# A minibinder for a gammaproteobacterial single-stranded DNA-binding protein

A tyrosine on one of the target's strands stands out at this site, with several binder side chains gathered around it. The target is a single-stranded DNA-binding protein from Gammaproteobacteria, and the binder is a helical protein of 69 residues. All structures and outcomes here come from computation, not from an assay.

Target sequence: MDIQVEIESNEVTIKSGNSARTGKPYQIREQKAYVTLPGQKYPQNIKVTLDDNAAPYAPGLYTVGPDSFFVGRFEDLQMRLRLVPLAKQVVRAAS

Starting binder: SYEISLAINILVDAIIQDDDTMFQYGYFKLRAVAPDKADEVEEIKYAAKSIPDKEEAKQVMIKAIAKLA

Folding the sequences together gives this model.
């Protein structure tokens, strides 16, 4: 059973910070998405952070890609979202 | 070092704002250019878990991470 993530818009939200120390501002690009977790009736809002220079995700359905996972220094499995398009297989809405 | 200083600033701001998604973004930027410093960030975060006062833990992390720049 896949975790589904929906992107409704290619609109990007910009988070900015001030760095008086370096004199350089920074910008972080985010997209809103909706995740439907197993057993939940309603989708929940989430934020997906774009890699530097990455194009925004096109509207559509996605799942969590394998590049989302990494092993931390203490041998713990950690993650950050990297979405891959859900194949054009339709999961029946009425289970 | 521009990339390192940028990543450190993002990490510090993320802690101040309690923004875990922003923290992950800064961490991966740091890891890409300075994996040894990214390891130090993980150690700082782990050590801070033993500090009971949440505000003190945040300040300890901010100070230690800022010194990596």
């Amino acid at each position: 059973m896949d975790i589904q993530v929906e992107i409704e818009s290619n609109e990007v939200t910009i988070k900015s910070g001030n760095s008086a120390r370096t004199g350089k501002p920074y910008q972080i690009r985010e997209q809103k998405a909706y995740v439907t977790l197993p057993g939940q009736k309603y989708p929940q809002n989430i934020k997906v952070t774009l890699d530097d220079n990455a194009a925004p995700y096109a509207p559509g359905l996605y799942t969590v890609g394998p590049d989302s996972f990494f092993v931390g220094r203490f041998e713990d499995l950690q993650m950050r979202l990297r979405l891959v398009p859900l194949a054009k297989q339709v999961v029946r809405a009425a289970s | 070092s521009y990339e390192i200083s940028l990543a450190i600033n993002i990490l510090v701001d993320a802690i101040i704002q309690d923004d875990d998604t922003m923290f992950q973004y800064g961490y991966f930027k740091l890891r890409a250019v300075a994996p040894d410093k990214a390891d130090e960030v993980e150690e700082i975060k782990y050590a801070a878990k033993s500090i009971p006062d949440k505000e003190e833990a945040k300040q300890v992390m901010i100070k230690a991470i800022a010194k990596l720049a």

The tyrosine is target Tyr26, which binder helix 1 lies against. Helix 2 reaches across target Ile28, Phe70 and Arg80, and helix 3 meets the target loop carrying Arg73 and Phe74. Every mutation is in the binder, and each trial is compared with the incumbent, the best design so far.

## Trial 1: Asp13 to Ser, Met22 to Trp, Glu42 to Tyr

Asp13 hydrogen-bonds to target Tyr26, and Met22 packs against target Tyr26 and Ile28. Glu42 rests on target Gly72 and Arg73, hydrogen-bonding to the Arg73 backbone and Gln78 despite the like charge of nearby Asp76.

The predicted effect on binding is a large impairment. The binder has no reliable modelled placement, so the damage cannot be traced to any one mutation.

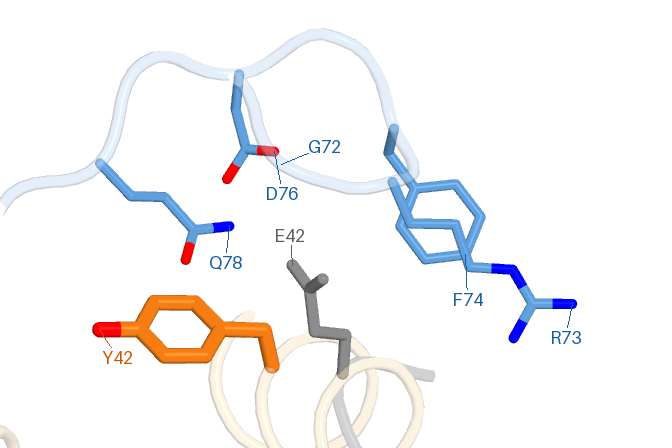
Glu42 to Tyr near target Gly72, Arg73 and Gln78, with the old side chain gray, the new one orange and target residues blue. Only one of the repeated predictions is pictured each time, with dashes for its possible hydrogen bonds; some don't hold up in repeat predictions, and the text doesn't count them.

## Trial 2: Asp13 to Tyr

Asp13, on helix 1, both packs against target Tyr26 and hydrogen-bonds to it.

Following this mutation, the target is expected to be bound worse than by the incumbent. The complex is too uncertain to show new contacts, but a bulky ring probably cannot replace a compact carboxylate as the tyrosine's partner.

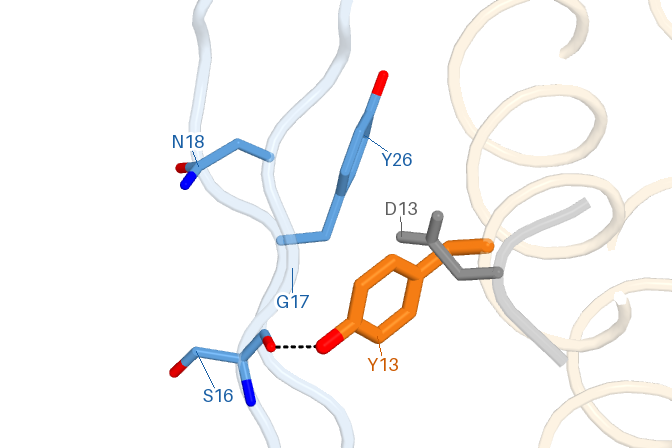
Asp13 to Tyr near target Asn18 and Tyr26.

## Trial 3: Asn9 to His, Ile10 to Leu, Glu42 to Asp

Asn9 hydrogen-bonds to target Ser19, Ile10 packs against target Tyr26, and Glu42 links the target's Arg73 backbone and Gln78.

Against the incumbent, these mutations are predicted to leave a far poorer binder, with no dependable docking position. The shorter Asp42 may fall short of glutamate's partners, though either helix 1 mutation could also be responsible.

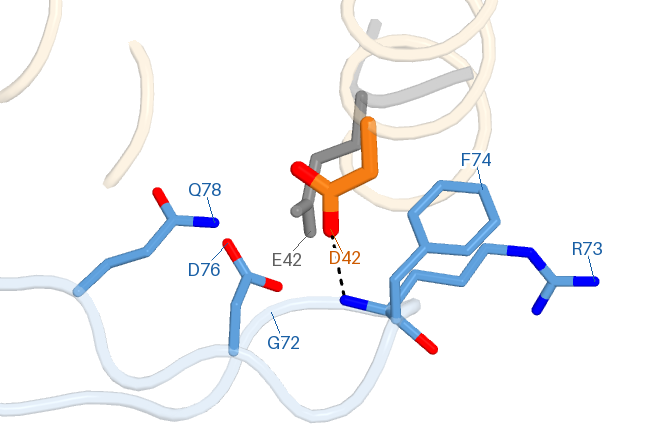
Glu42 to Asp near target Arg73, Asp76 and Gln78.

## Trial 4: Tyr2 to Asp, Arg31 to Leu

Tyr2 lies against target Lys24, and Arg31 against target Phe70.

The modelled complex binds about as tightly as the incumbent, which stays. Asp2 forms a salt bridge with target Lys24, while Leu31 has no stable contact. Elsewhere the binder gains contacts with target Lys15 and Lys47 but loses its hydrogen bond to the target's Met79 backbone. Gains and losses may simply cancel.

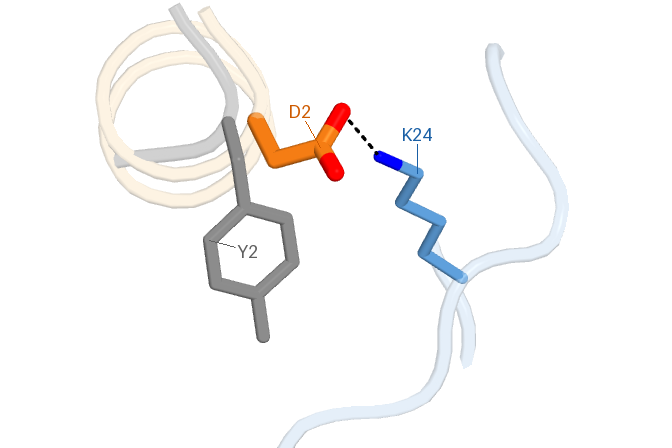
Tyr2 to Asp beside target Lys24.

## Trial 5: Asn9 to Asp

Asn9, on helix 1, hydrogen-bonds to target Ser19.

The mutation yields a binder predicted to grip the target more firmly, and it becomes the incumbent. Asp9 keeps the Ser19 bond, adds hydrogen bonds to the backbone of target Ala20 and Arg21, and forms a salt bridge with Arg21. A carboxylate likely suits this loop because it can accept bonds from backbone amides while pairing with the arginine, all at nearly the size of asparagine.

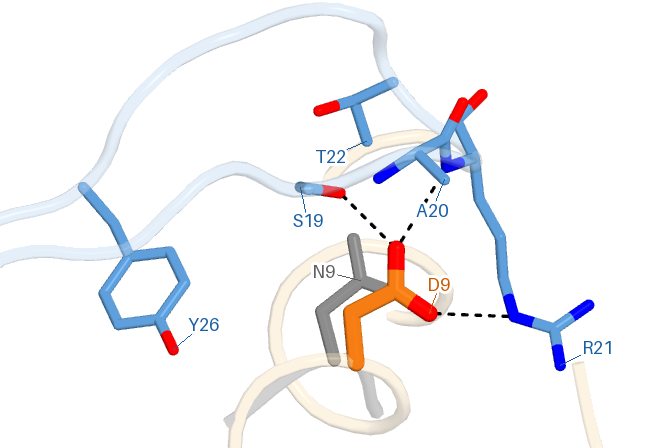
Asn9 to Asp near target Ser19, Ala20 and Arg21.

## Trial 6: Tyr2 to Asp, Glu42 to Leu

Tyr2 now touches target Thr22 and Lys24. Glu42 retains its hydrogen bonds to target Arg73 and Gln78.

The computed effect on binding is an impairment. Asp2 finds no lasting partner, and Leu42 touches target Arg73 without hydrogen bonding. Since Asp2 was tolerated in trial 4, suspicion falls on Leu42, although the background differs and neither mutation is isolated.

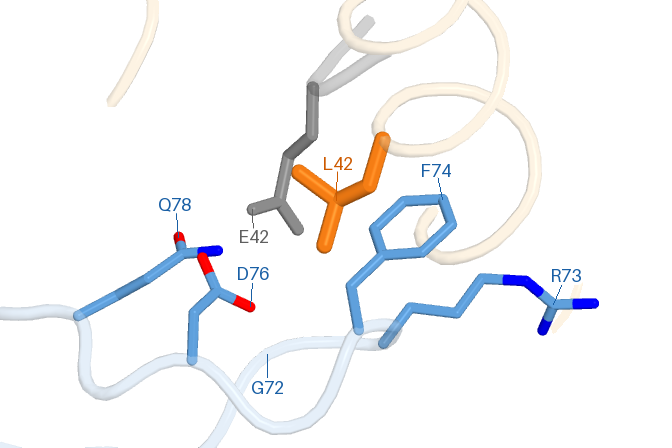
Glu42 to Leu near target Gly72, Arg73 and Gln78.

## Trial 7: Phe28 to Ile, Glu42 to Trp

Phe28, on helix 2, packs against target Phe70 and Arg80, while Glu42 holds the target's Arg73 loop.

With these mutations, the target is predicted to be bound less well. Ile28 keeps both contacts. Trp42 instead lies on target Phe74, without glutamate's hydrogen bonds. Binder Glu43 also loses its salt bridge to target Arg73, and binder Tyr46 leaves Phe74. Disruption along helix 3 is the likelier cause.

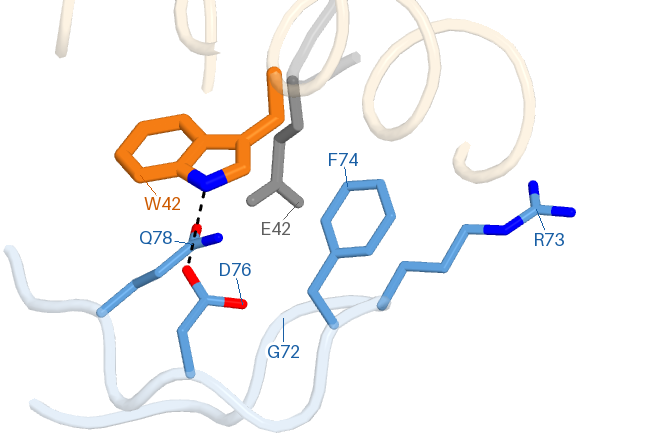
Glu42 to Trp near target Arg73, Phe74 and Gln78.

## Trial 8: Leu6 to Asn, Ile8 to Val

Leu6 packs against target Tyr26, and Ile8 only grazes target Arg21.

The pair is predicted to make a better binder, and both mutations are carried forward. Asn6 has no persistent contact, but Val8 packs against target Arg21. Binder Ser5 gains a hydrogen bond to target Arg21 and Asp9 one to target Thr22, while binder Tyr2 disengages. Helix 1 may settle better against this loop, though the credit cannot be divided.

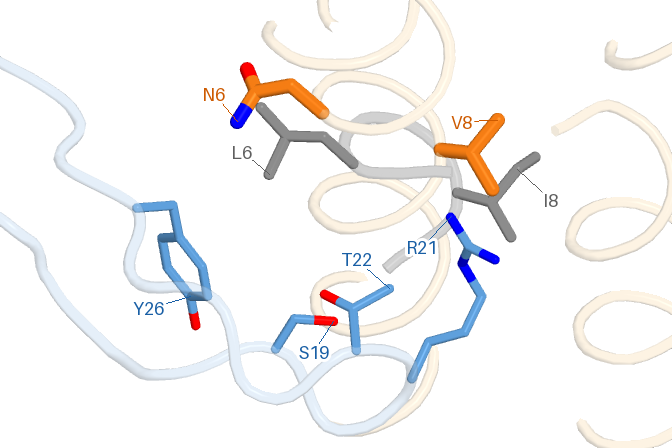
Leu6 to Asn and Ile8 to Val near target Arg21, Thr22 and Tyr26.

## Trial 9: Gln24 to Asn

Gln24, on helix 2, hydrogen-bonds to the backbone of target Met79.

The variant complex is computed to bind about as tightly as the incumbent, so Gln24 stays. The shorter Asn24 merely brushes Met79, and binder Tyr25 loses contact with target Thr49. Neither lost interaction seems essential.

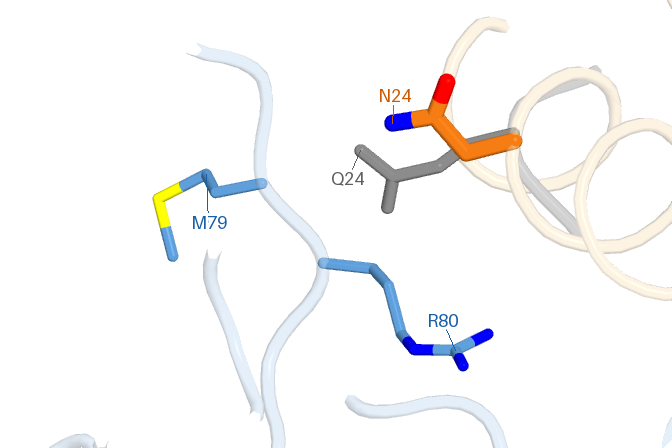
Gln24 to Asn near target Met79 and Arg80.

## Trial 10: Gln24 to Arg, Tyr25 to Val, Phe28 to Val

Gln24 bonds to the target's Met79 backbone. Tyr25 packs against target Ile28 and Thr49 and hydrogen-bonds to target Asp52. Phe28 covers target Phe70 and Arg80.

These mutations yield a firmer predicted grip, and all enter the incumbent. Arg24 hydrogen-bonds to target Gln78, Val25 keeps the Ile28 and Thr49 packing, and Val28 keeps only Arg80. Binder Arg31 gains a hydrogen bond to the target's Val71 backbone. Smaller side chains may let helix 2 seat differently, but no mutation is tested alone.

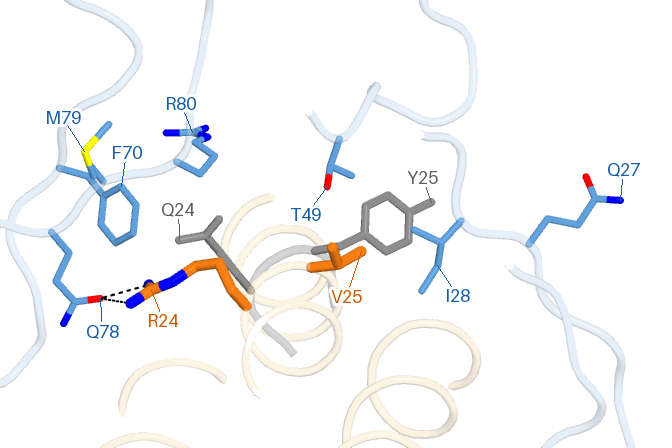
Tyr25 to Val and Gln24 to Arg near target Ile28, Thr49 and Gln78.

## Trial 11: Val28 to Phe, Tyr46 to His, Ala66 to Ser

Val28 touches target Arg80, Tyr46 packs against target Phe74, and Ala66 skims target Arg21.

The predicted effect is a wash, and the incumbent stays. Phe28 regains target Phe70, while His46 and Ser66 contact the target much as their predecessors do. Binder Arg24 switches from target Gln78 to the Met79 backbone, and binder Arg31 loses its backbone bond. The ring's extra packing may be offset by such losses.

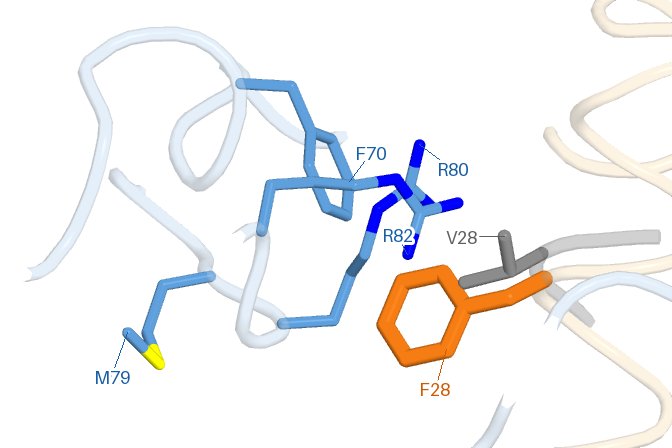
Val28 to Phe near target Phe70 and Arg80.

## Trial 12: Arg24 to Val, Ala66 to Gln

Arg24 hydrogen-bonds to target Gln78, and Ala66, on helix 4, is at the fringe of target Arg21.

Following these mutations, the target is expected to be bound far worse. Val24 packs against target Arg80, and Gln66 against target Arg21. Position 24 may prefer a polar side chain, as Gln, Asn and Arg are all tolerated, or Gln66 may crowd the loop. The contacts do not explain so large a drop.

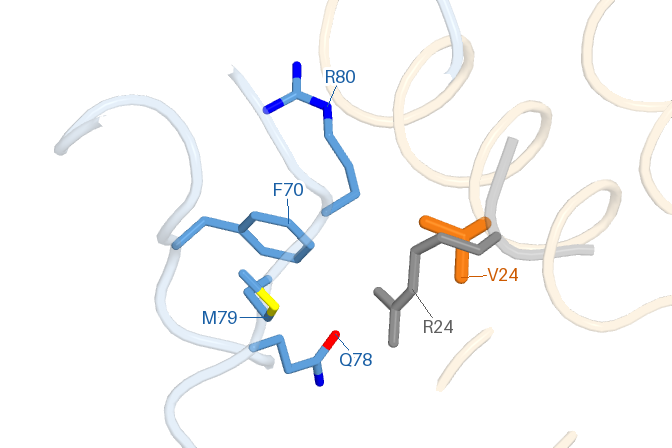
Arg24 to Val near target Gln78, Met79 and Arg80.

## Trial 13: Val28 to Phe, Ala32 to Asp

Val28 rests on target Arg80, while Ala32 has no regular contact.

The pair is predicted to leave binding about unchanged and is not kept. Phe28 again reaches target Phe70. Asp32 forms salt bridges with target Arg80 and Arg82 but sits near target Asp51. That repulsion, plus lost contacts with target Lys15, Ile28 and Gln78's bond to binder Arg24, may cancel the gains.

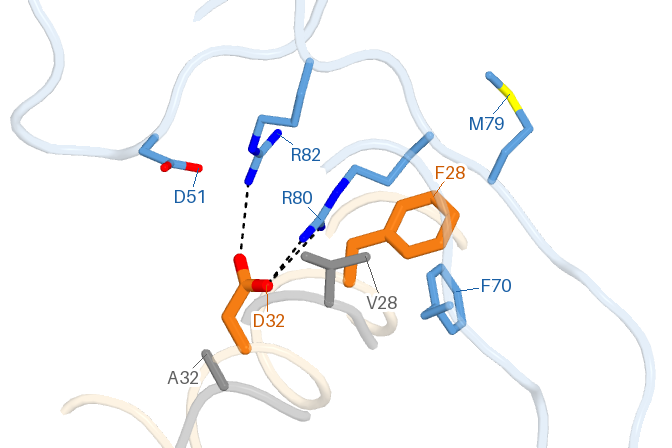
Val28 to Phe and Ala32 to Asp near target Asp51, Phe70, Arg80 and Arg82.

## Trial 14: Ile10 to Met, Asp13 to Met, Val25 to Leu

Ile10 packs against target Tyr26 and Ile28. Asp13 now hydrogen-bonds to target Tyr26 and the Ala20 backbone. Val25 touches target Ile28 and Thr49.

The modelled complex binds less tightly than the incumbent. Met13 packs in the same area but makes neither hydrogen bond, Met10 loses Tyr26, and Leu25 loses Thr49. Losing the carboxylate plausibly matters, as in trial 2, but all three mutations give something up.

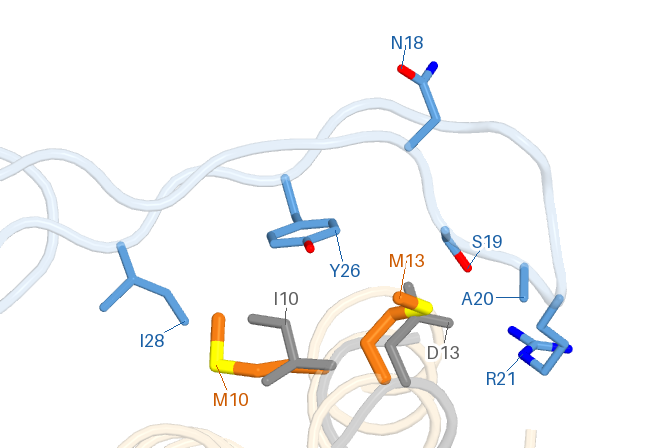
Asp13 to Met and Ile10 to Met near target Ser19, Ala20, Tyr26 and Ile28.

## Trial 15: Met22 to Asn, Glu42 to Asp, Ala69 to Lys

Met22 packs against target Lys15, Tyr26 and Ile28. Glu42 bonds to target Arg73 and Gln78, and the terminal Ala69 lightly touches target Arg21.

These mutations yield a much weaker predicted grip, and the binder cannot be placed with confidence. Lost hydrophobic packing at 22, shorter reach at 42 and a positive charge near the target arginine are all possible causes.

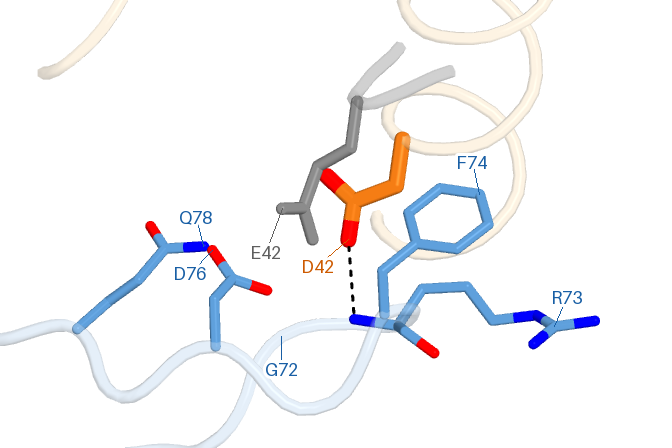
Glu42 to Asp near target Gly72, Arg73 and Gln78.

## Trial 16: Ser5 to Asp

Ser5, on helix 1, hydrogen-bonds to target Arg21.

The predicted effect on binding is a wash, so Ser5 stays. Asp5 forms a salt bridge with Arg21, which may add little because binder Asp9 already pairs with that charge.

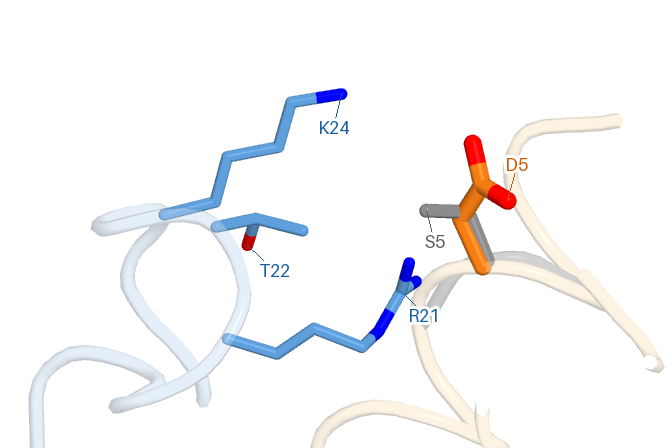
Ser5 to Asp near target Arg21, Thr22 and Lys24.

## The overall best design

The trial 10 design is the best, with a confidently modelled interface and far better predicted binding than the start. It carries Leu6 to Asn, Ile8 to Val, Asn9 to Asp, Gln24 to Arg, Tyr25 to Val and Phe28 to Val.

Final binder: SYEISNAVDILVDAIIQDDDTMFRVGYVKLRAVAPDKADEVEEIKYAAKSIPDKEEAKQVMIKAIAKLA

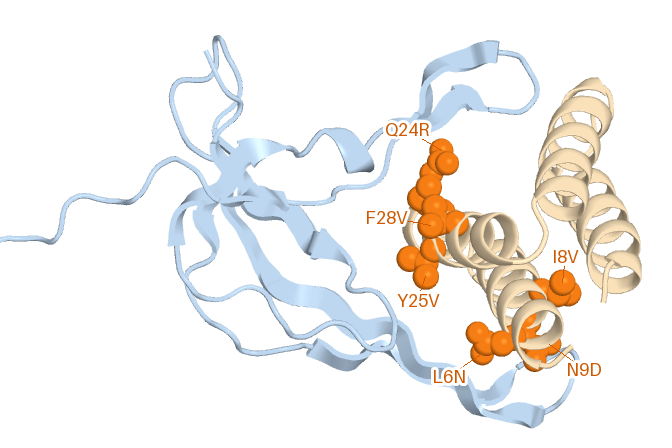
The whole final complex, with the target pale blue, the binder pale orange and side chains that differ from the start as orange spheres.

## What the target wants

The predictions favor short acidic side chains at binder positions 9 and 13, facing target Ser19 to Thr22 and Tyr26. Both have support from single mutations. They also favor keeping Glu42 against the target's Arg73 backbone and Gln78: every replacement fares worse, though always alongside other mutations.

Between these polar anchors, the favored design packs Ile10, Met22 and Val25 around target Tyr26 and Ile28, with Val8 on target Arg21. Binder position 24 appears to suit a polar residue, while position 28 accepts Val or Phe.

The predictions argue against bulky replacements for Asp13, and against shortening Glu42 or making it hydrophobic. Extra salt bridges from binder positions 2, 5 and 32 bring no net predicted gain in the variants tried.